# A minibinder on the face of a pentapeptide repeat protein

The surface covered by this binder is made mostly of neighbouring loops, where glycines and alanines lie among polar and aliphatic side chains. Toward one end, strands contribute leucine, tyrosine and basic residues. The target is a pentapeptide repeat-containing protein from Oscillatoriales, and the 94-residue minibinder lays its second and third helices across it.

Target sequence: MFWMTVARLSERYNAGERNFAGIRLYSESCRKPEVGNILNLRDVILSAIILSGADISGPNLSLINLHGAQLVGTQLSNTSLREADLSGADLTGANLANARLHKANLRGAKLIGANLTGAQLIEADLTNADLSESILCQVNLSKIKLDEECHRQILCTKALLWQTYLPDGTFISSPRYHD

Starting binder: FSEEDFDPKTFMSEEDLEKLLKMAEKRAKEEGIKDPEKLEVIKLIIRNALFYHKESFKKIEATGNPELIELMIHAFRRALLRDAEAAIEEEKKL

Folding the sequences together gives this model.
Amino acid sequence: MFWMTVARLSERYNAGERNFAGIRLYSESCRKPEVGNILNLRDVILSAIILSGADISGPNLSLINLHGAQLVGTQLSNTSLREADLSGADLTGANLANARLHKANLRGAKLIGANLTGAQLIEADLTNADLSESILCQVNLSKIKLDEECHRQILCTKALLWQTYLPDGTFISSPRYHD
Amino acid sequence: FSEEDFDPKTFMSEEDLEKLLKMAEKRAKEEGIKDPEKLEVIKLIIRNALFYHKESFKKIEATGNPELIELMIHAFRRALLRDAEAAIEEEKKL
Repeated sequence: MFWMTVARLSERYNAGERNFAGIRLYSESCRKPEVGNILNLRDVILSAIILSGADISGPNLSLINLHGAQLVGTQLSNTSLREADLSGADLTGANLANARLHKANLRGAKLIGANLTGAQLIEADLTNADLSESILCQVNLSKIKLDEECHRQILCTKALLWQTYLPDGTFISSPRYHD
Repeated sequence: FSEEDFDPKTFMSEEDLEKLLKMAEKRAKEEGIKDPEKLEVIKLIIRNALFYHKESFKKIEATGNPELIELMIHAFRRALLRDAEAAIEEEKKL
């Protein structure tokens, strides 16, 4: 409902505001040059921000710091999140369909019920992430990072698999729930 | 929340959405959330999450794969129920 730029969001966050549930972020293609300068989001820190129910899929979110963010039911489909810090984030039920998560930090993230259909996760760190009940259709998990003590296993009980590579390289071609 | 309370043949009808919103409000109040603004935020998160899931579900329906579609209905419904639970937990911490 409320539209804003990443620059405006960051400004209000730095002023102490934390609850941005249900907002929508502008696409970068629609905005002025000074908004475009914020596209390098390495210095944008939004840790612990509340964006549940928001649509933040408009801008390129590469490198953004969303550590510990509340992203319940958040729209992130087709979004670039390359190298983003999503460690400890609550992404329960988030829409990450076709999101580009290469090298993203997802350590300890809650992805319970999240839709990851077609998401790109090469070198994403999913150590201790909870993917229970997630939708993993057309996802290749064989190239993710996991700490050695995980033994190439992730928590994905009852996740929906279809055309999915598991972390050990096993290919699941027919739709089924993971045991 | 339980999938048994909802029509098993559709992802989430308007009638089912209204049922879920009433159930979530009731549970939030039972867990101590009295603030009307917090209750409205919980409902906003659920409504928005449903809208976002419907977009993805439409793409799966277009595959025409009936076994996949059946499993996806259950998966998306469970996801929305988890959104409702998580939204309540989120507002409790605030």

All structures and binding effects here are computed rather than measured, so they may be mistaken. Each mutant is made from the running best, initially the starting binder, and compared with it.

## The edge of helix 2 and the face of helix 3

L44F changes a helix 2 leucine that only grazes target A21 and G22. The mutation is predicted to destabilize the complex greatly. No reliable binding arrangement emerges, so the reason is a guess: a rigid ring may not fit so near the target backbone.

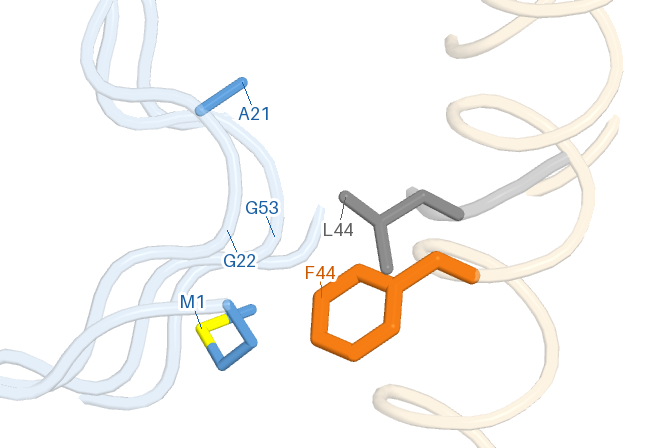
L44F beside target A21, G22 and G53, with the old side chain gray, the new one orange and target residues blue. These views use one predicted model apiece and draw its polar contacts as dashes; a bond that most other predictions lack is treated as absent in the text.

On helix 3, L71V shortens a leucine that rests against target L160, P175 and Y177 and hydrogen-bonds through its backbone to Y177. This is predicted to be severely damaging. The binder can no longer be placed with confidence. Valine probably cannot reach across this hydrophobic patch, and its branched beta carbon suits a helix less well.

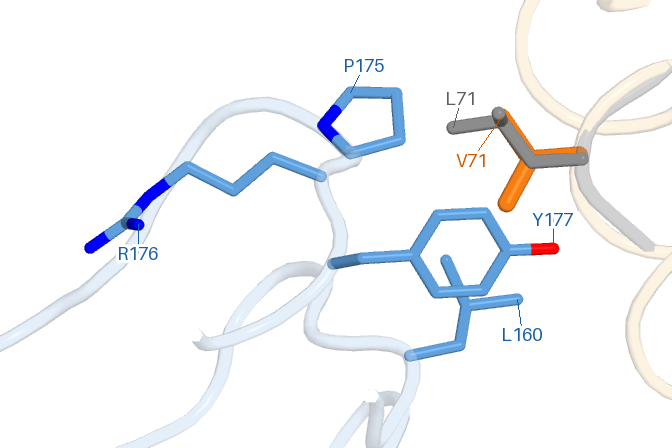
L71V, laid onto the earlier design's pose, with target L160, P175, R176 and Y177.

A79L enlarges a helix 3 alanine that lies against target G113. Strong destabilization is predicted, and the model settles on no trustworthy complex. A methyl group facing a glycine allows a very close approach, and leucine likely wedges the surfaces apart.

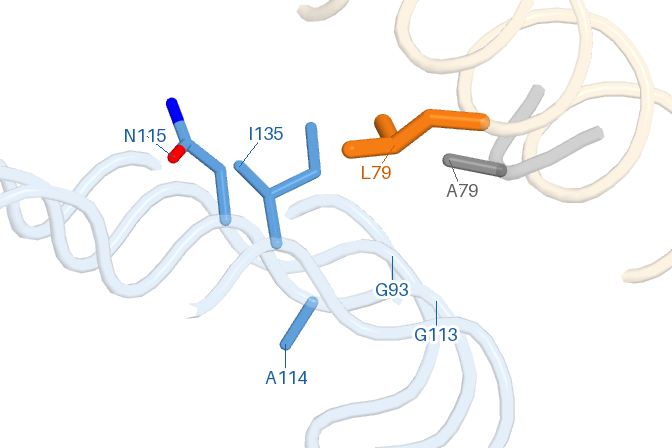
A79L with target G113, A114, N115 and I135.

## Along helix 2

V41K puts a charge in place of a valine that brushes target A21. The mutation is predicted to be advantageous, and this mutant becomes the running best. The lysine makes only glancing contact with target N19 and A21, too little to explain the gain. A flexible, polar side chain may simply suit the rim of the interface.

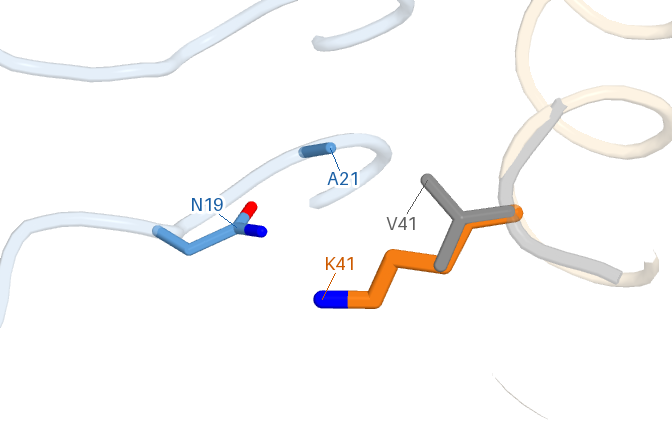
V41K near target N19 and A21.

K41F exchanges that lysine, with its light touch on target N19 and A21, for an aromatic residue. The prediction is a heavily destabilized complex, with no dependable placement of the binder. Since lysine outranks both valine and phenylalanine, this position seems to prefer polarity or flexibility.

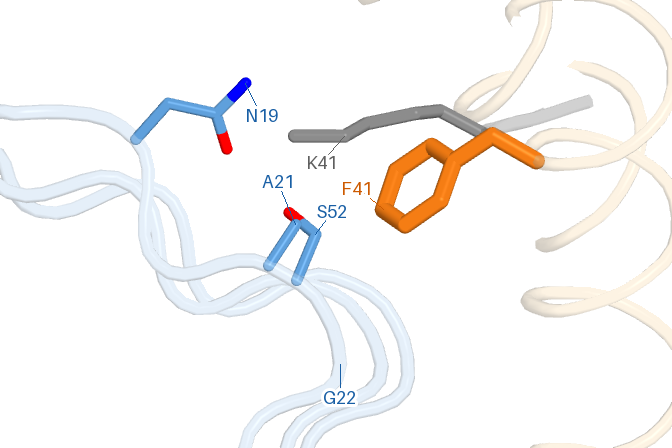
K41F with target N19, A21, G22 and S52.

In the running best, binder L44 sits against target G22, and L44S makes it small and polar. This is predicted to be very damaging. Serine keeps no lasting contact, and binder I45, N48 and A49 lose their packing on target S52, G53 and G73, respectively. With both a larger and a smaller residue faring poorly, leucine may have the size and shape to seat this stretch of helix.

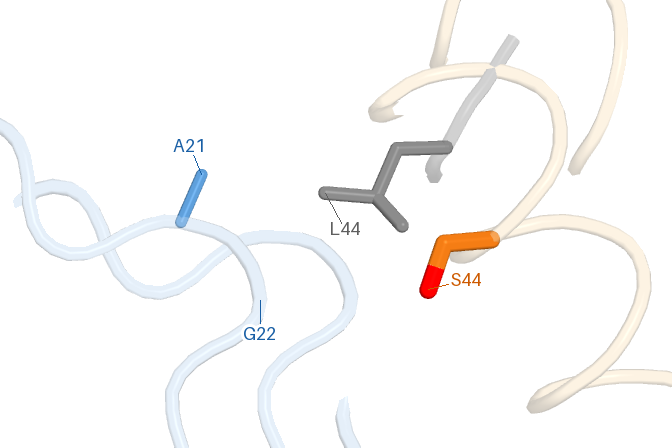
L44S beside target A21 and G22.

Y52F removes the hydroxyl from a tyrosine that hydrogen-bonds to the backbone of target G53 and D55 and lies over A54, D55, T74 and Q75. The change is predicted to be tolerated, without a gain, so tyrosine stays. Phenylalanine keeps the packing and also reaches target M1, suggesting that the ring matters more than the hydroxyl.

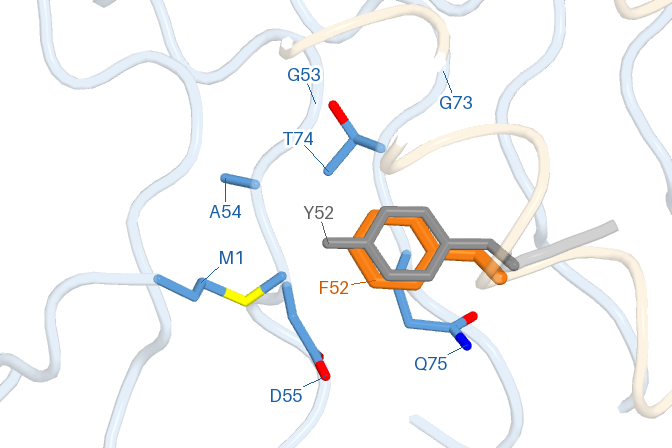
Y52F among target M1, G53, A54, D55, T74 and Q75.

One turn along, S56E replaces a serine that hydrogen-bonds to target N95 and N115. It is predicted to destabilize the complex sharply. Glutamate loses both bonds and leans on target A97 instead. Binder Y52 gains a hydrogen bond to target D55 but lets go of G53 and A54, while binder A49 leaves target G73. The longer, charged side chain probably displaces the helix.

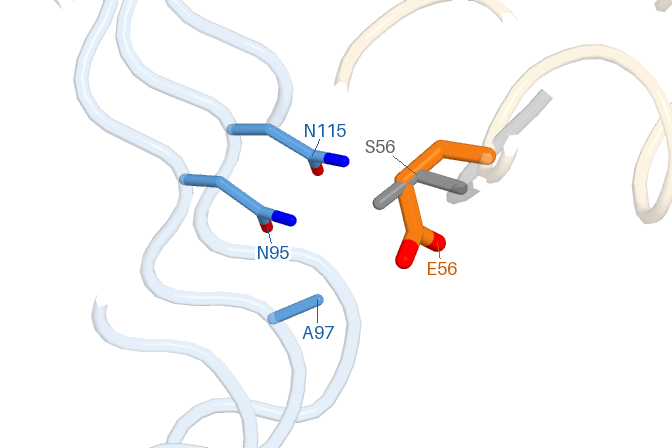
S56E with target N95, A97 and N115.

## Toward either end of helix 3

E91L alters a glutamate that only skims target N19. A large loss of complex stability is predicted. Leucine finds no consistent partner, and the contacts of binder A49 and Y52 shift as they do with S56E. The local contacts do not explain so large an effect, though the lost charge might matter to the binder itself.

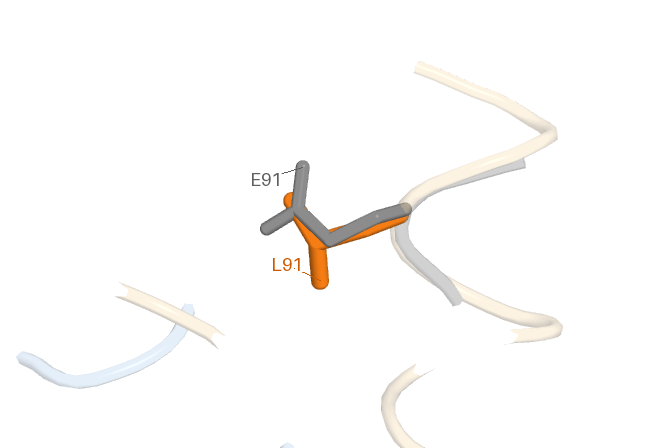
E91L, with the old binder laid onto the new pose and no target residue close enough to draw.

M72A trims a methionine that contacts target I135, C137 and L160. This mutation is predicted to stabilize the complex, and it joins V41K in the running best. Alanine scarcely reaches L160, but binder L71 now also meets target R176, while binder A75 loses its backbone hydrogen bond to target Y177. Removing bulk may let the helix settle more comfortably, and alanine also favors helical structure. A side chain that touches several target residues is not necessarily helping.

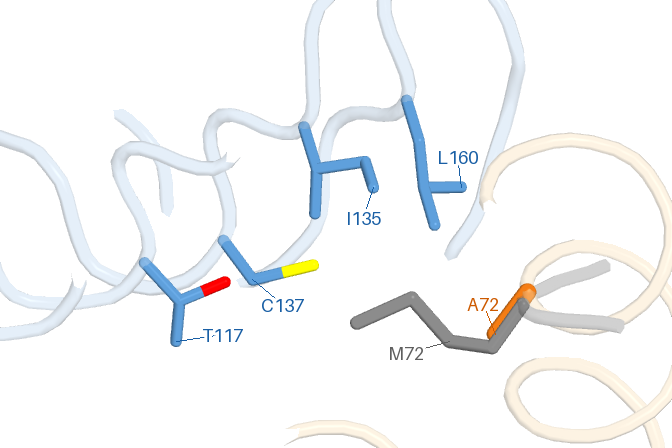
M72A with target I135, C137 and L160.

## The central loops and the hydrophobic patch

Y52F is now made with A72 present. Here the tyrosine hydrogen-bonds to the backbone of target G53, covers A54, D55, T74 and Q75, and bonds through its own backbone to N95. Predicted stability is about unchanged, and the running best stands. Phenylalanine retains the packing and the N95 bond and adds packing on target M1 and G53, which may offset the missing hydroxyl.

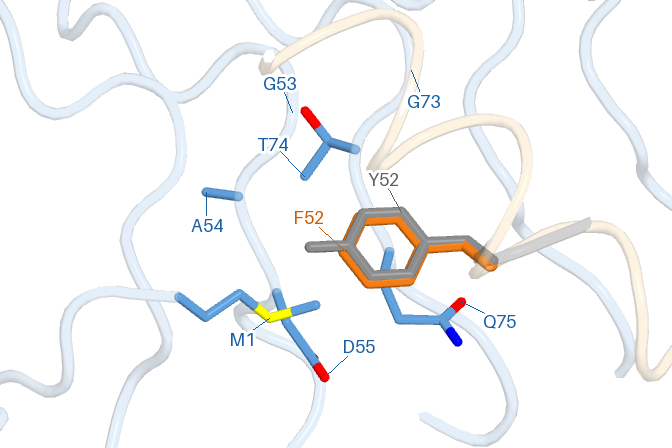
Y52F with target M1, G53, A54, D55, T74 and Q75.

L71Q places an amide where leucine contacts target L160, P175, R176 and Y177, with a backbone hydrogen bond to Y177. It is predicted to be highly damaging, leaving no credible bound arrangement. Valine is nonpolar but short, and glutamine is long enough but polar, so this patch appears to need both reach and hydrophobicity.

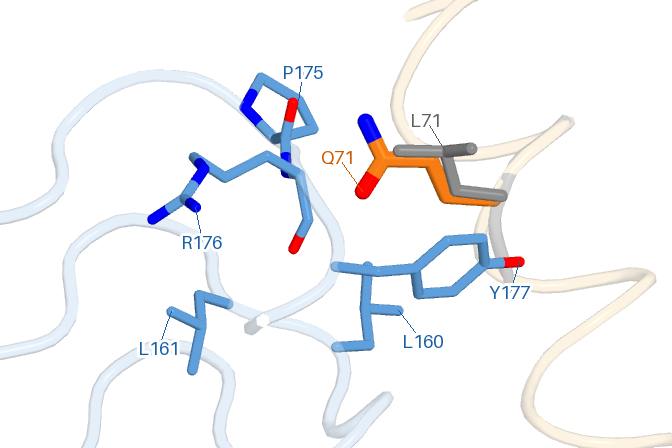
L71Q, laid onto the earlier design's pose, beside target L160, P175, R176 and Y177.

D83V replaces a helix 3 aspartate that hydrogen-bonds to the backbone of target G73 and touches G93. The complex is predicted to be stabilized, and the mutation is carried forward with V41K and M72A. Valine nestles against target V72, G73 and G93, and binder R78 gains contact with target Y177. Burying a carboxylate means stripping away its water, a cost that the hydrogen bond probably does not repay. Valine fills a similar space without that cost.

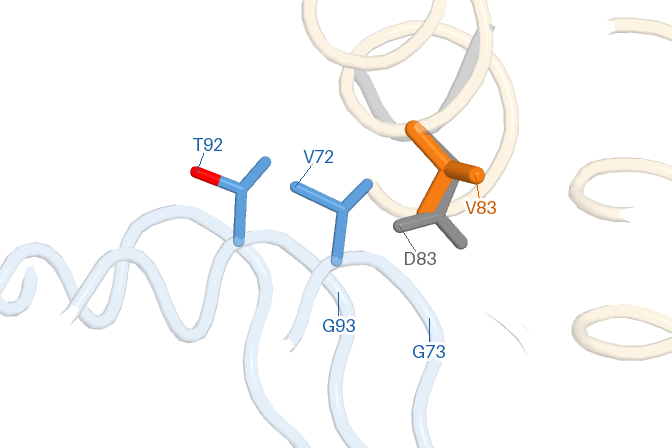
D83V among target V72, G73, T92 and G93.

With V83 in place, Y52F acts on a tyrosine that hydrogen-bonds to the backbone of target G53 and D55 and lies against those residues, A54, T74 and Q75. The mutation is again predicted to be neutral and is not kept. The ring's packing and the backbone bond to target N95 persist, although binder E67 and R78 lose touch with target P175 and Y177, respectively. Agreement across three backgrounds suggests that the hydroxyl is dispensable.

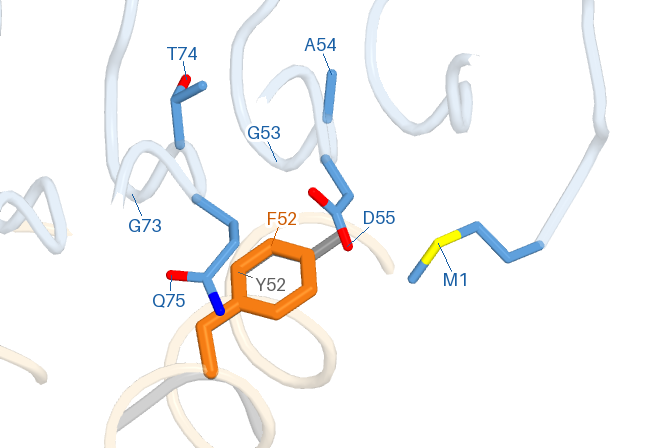
Y52F beside target G53, A54, D55, T74 and Q75.

## The rim beside helix 3

E90Y changes a binder glutamate that hydrogen-bonds to target S52 and rests on Q70. This is predicted to be tolerated, with no clear advantage, so glutamate remains. Tyrosine lies against target Q70, V72 and D90 and hydrogen-bonds to that aspartate. The new interactions seem roughly to balance the lost bond to S52.

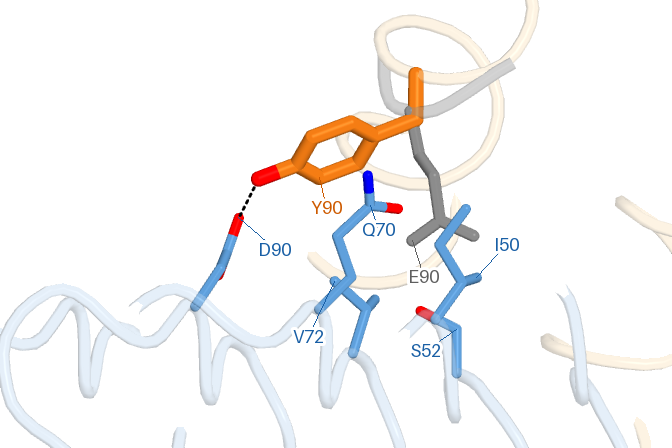
E90Y with target S52, Q70, V72 and D90.

## The whole interface

The best design overall is V41K+M72A+D83V. Its interface is modelled with confidence, and its complex is predicted to be far more stable than the starting one.

Final binder: FSEEDFDPKTFMSEEDLEKLLKMAEKRAKEEGIKDPEKLEKIKLIIRNALFYHKESFKKIEATGNPELIELAIHAFRRALLRVAEAAIEEEKKL

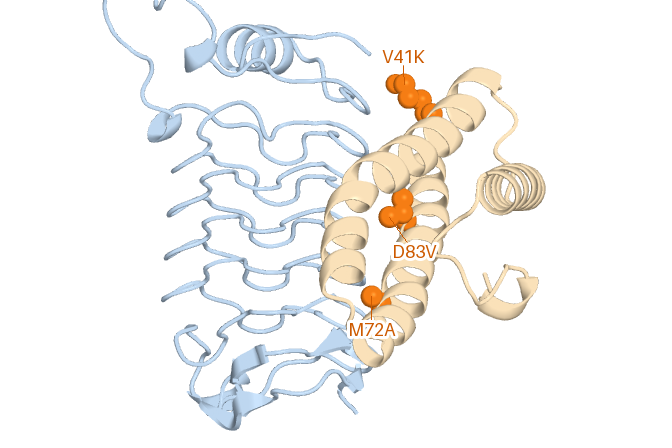
The final complex, with the target pale blue, the binder pale orange and the side chains that differ from the start as orange spheres.

The predictions favor two helices lying close against the target's glycine-rich loops. On binder helix 2, they favor leucine at 44, an aromatic ring at 52 and a small hydrogen-bonding serine at 56. On helix 3, they favor leucine at 71 for the patch around target L160, P175 and Y177, alanines at 72 and 79, and a compact nonpolar valine at 83.

At the binder's rim, lysine at 41 and glutamate at 91 are preferred to the hydrophobic alternatives tried, while position 90 accepts glutamate or tyrosine. The changes to avoid, by these predictions, are added bulk at 72 or 79, a long acidic side chain at 56, a carboxylate at 83, a ring or a small polar residue at 44, and a shorter or more polar residue at 71.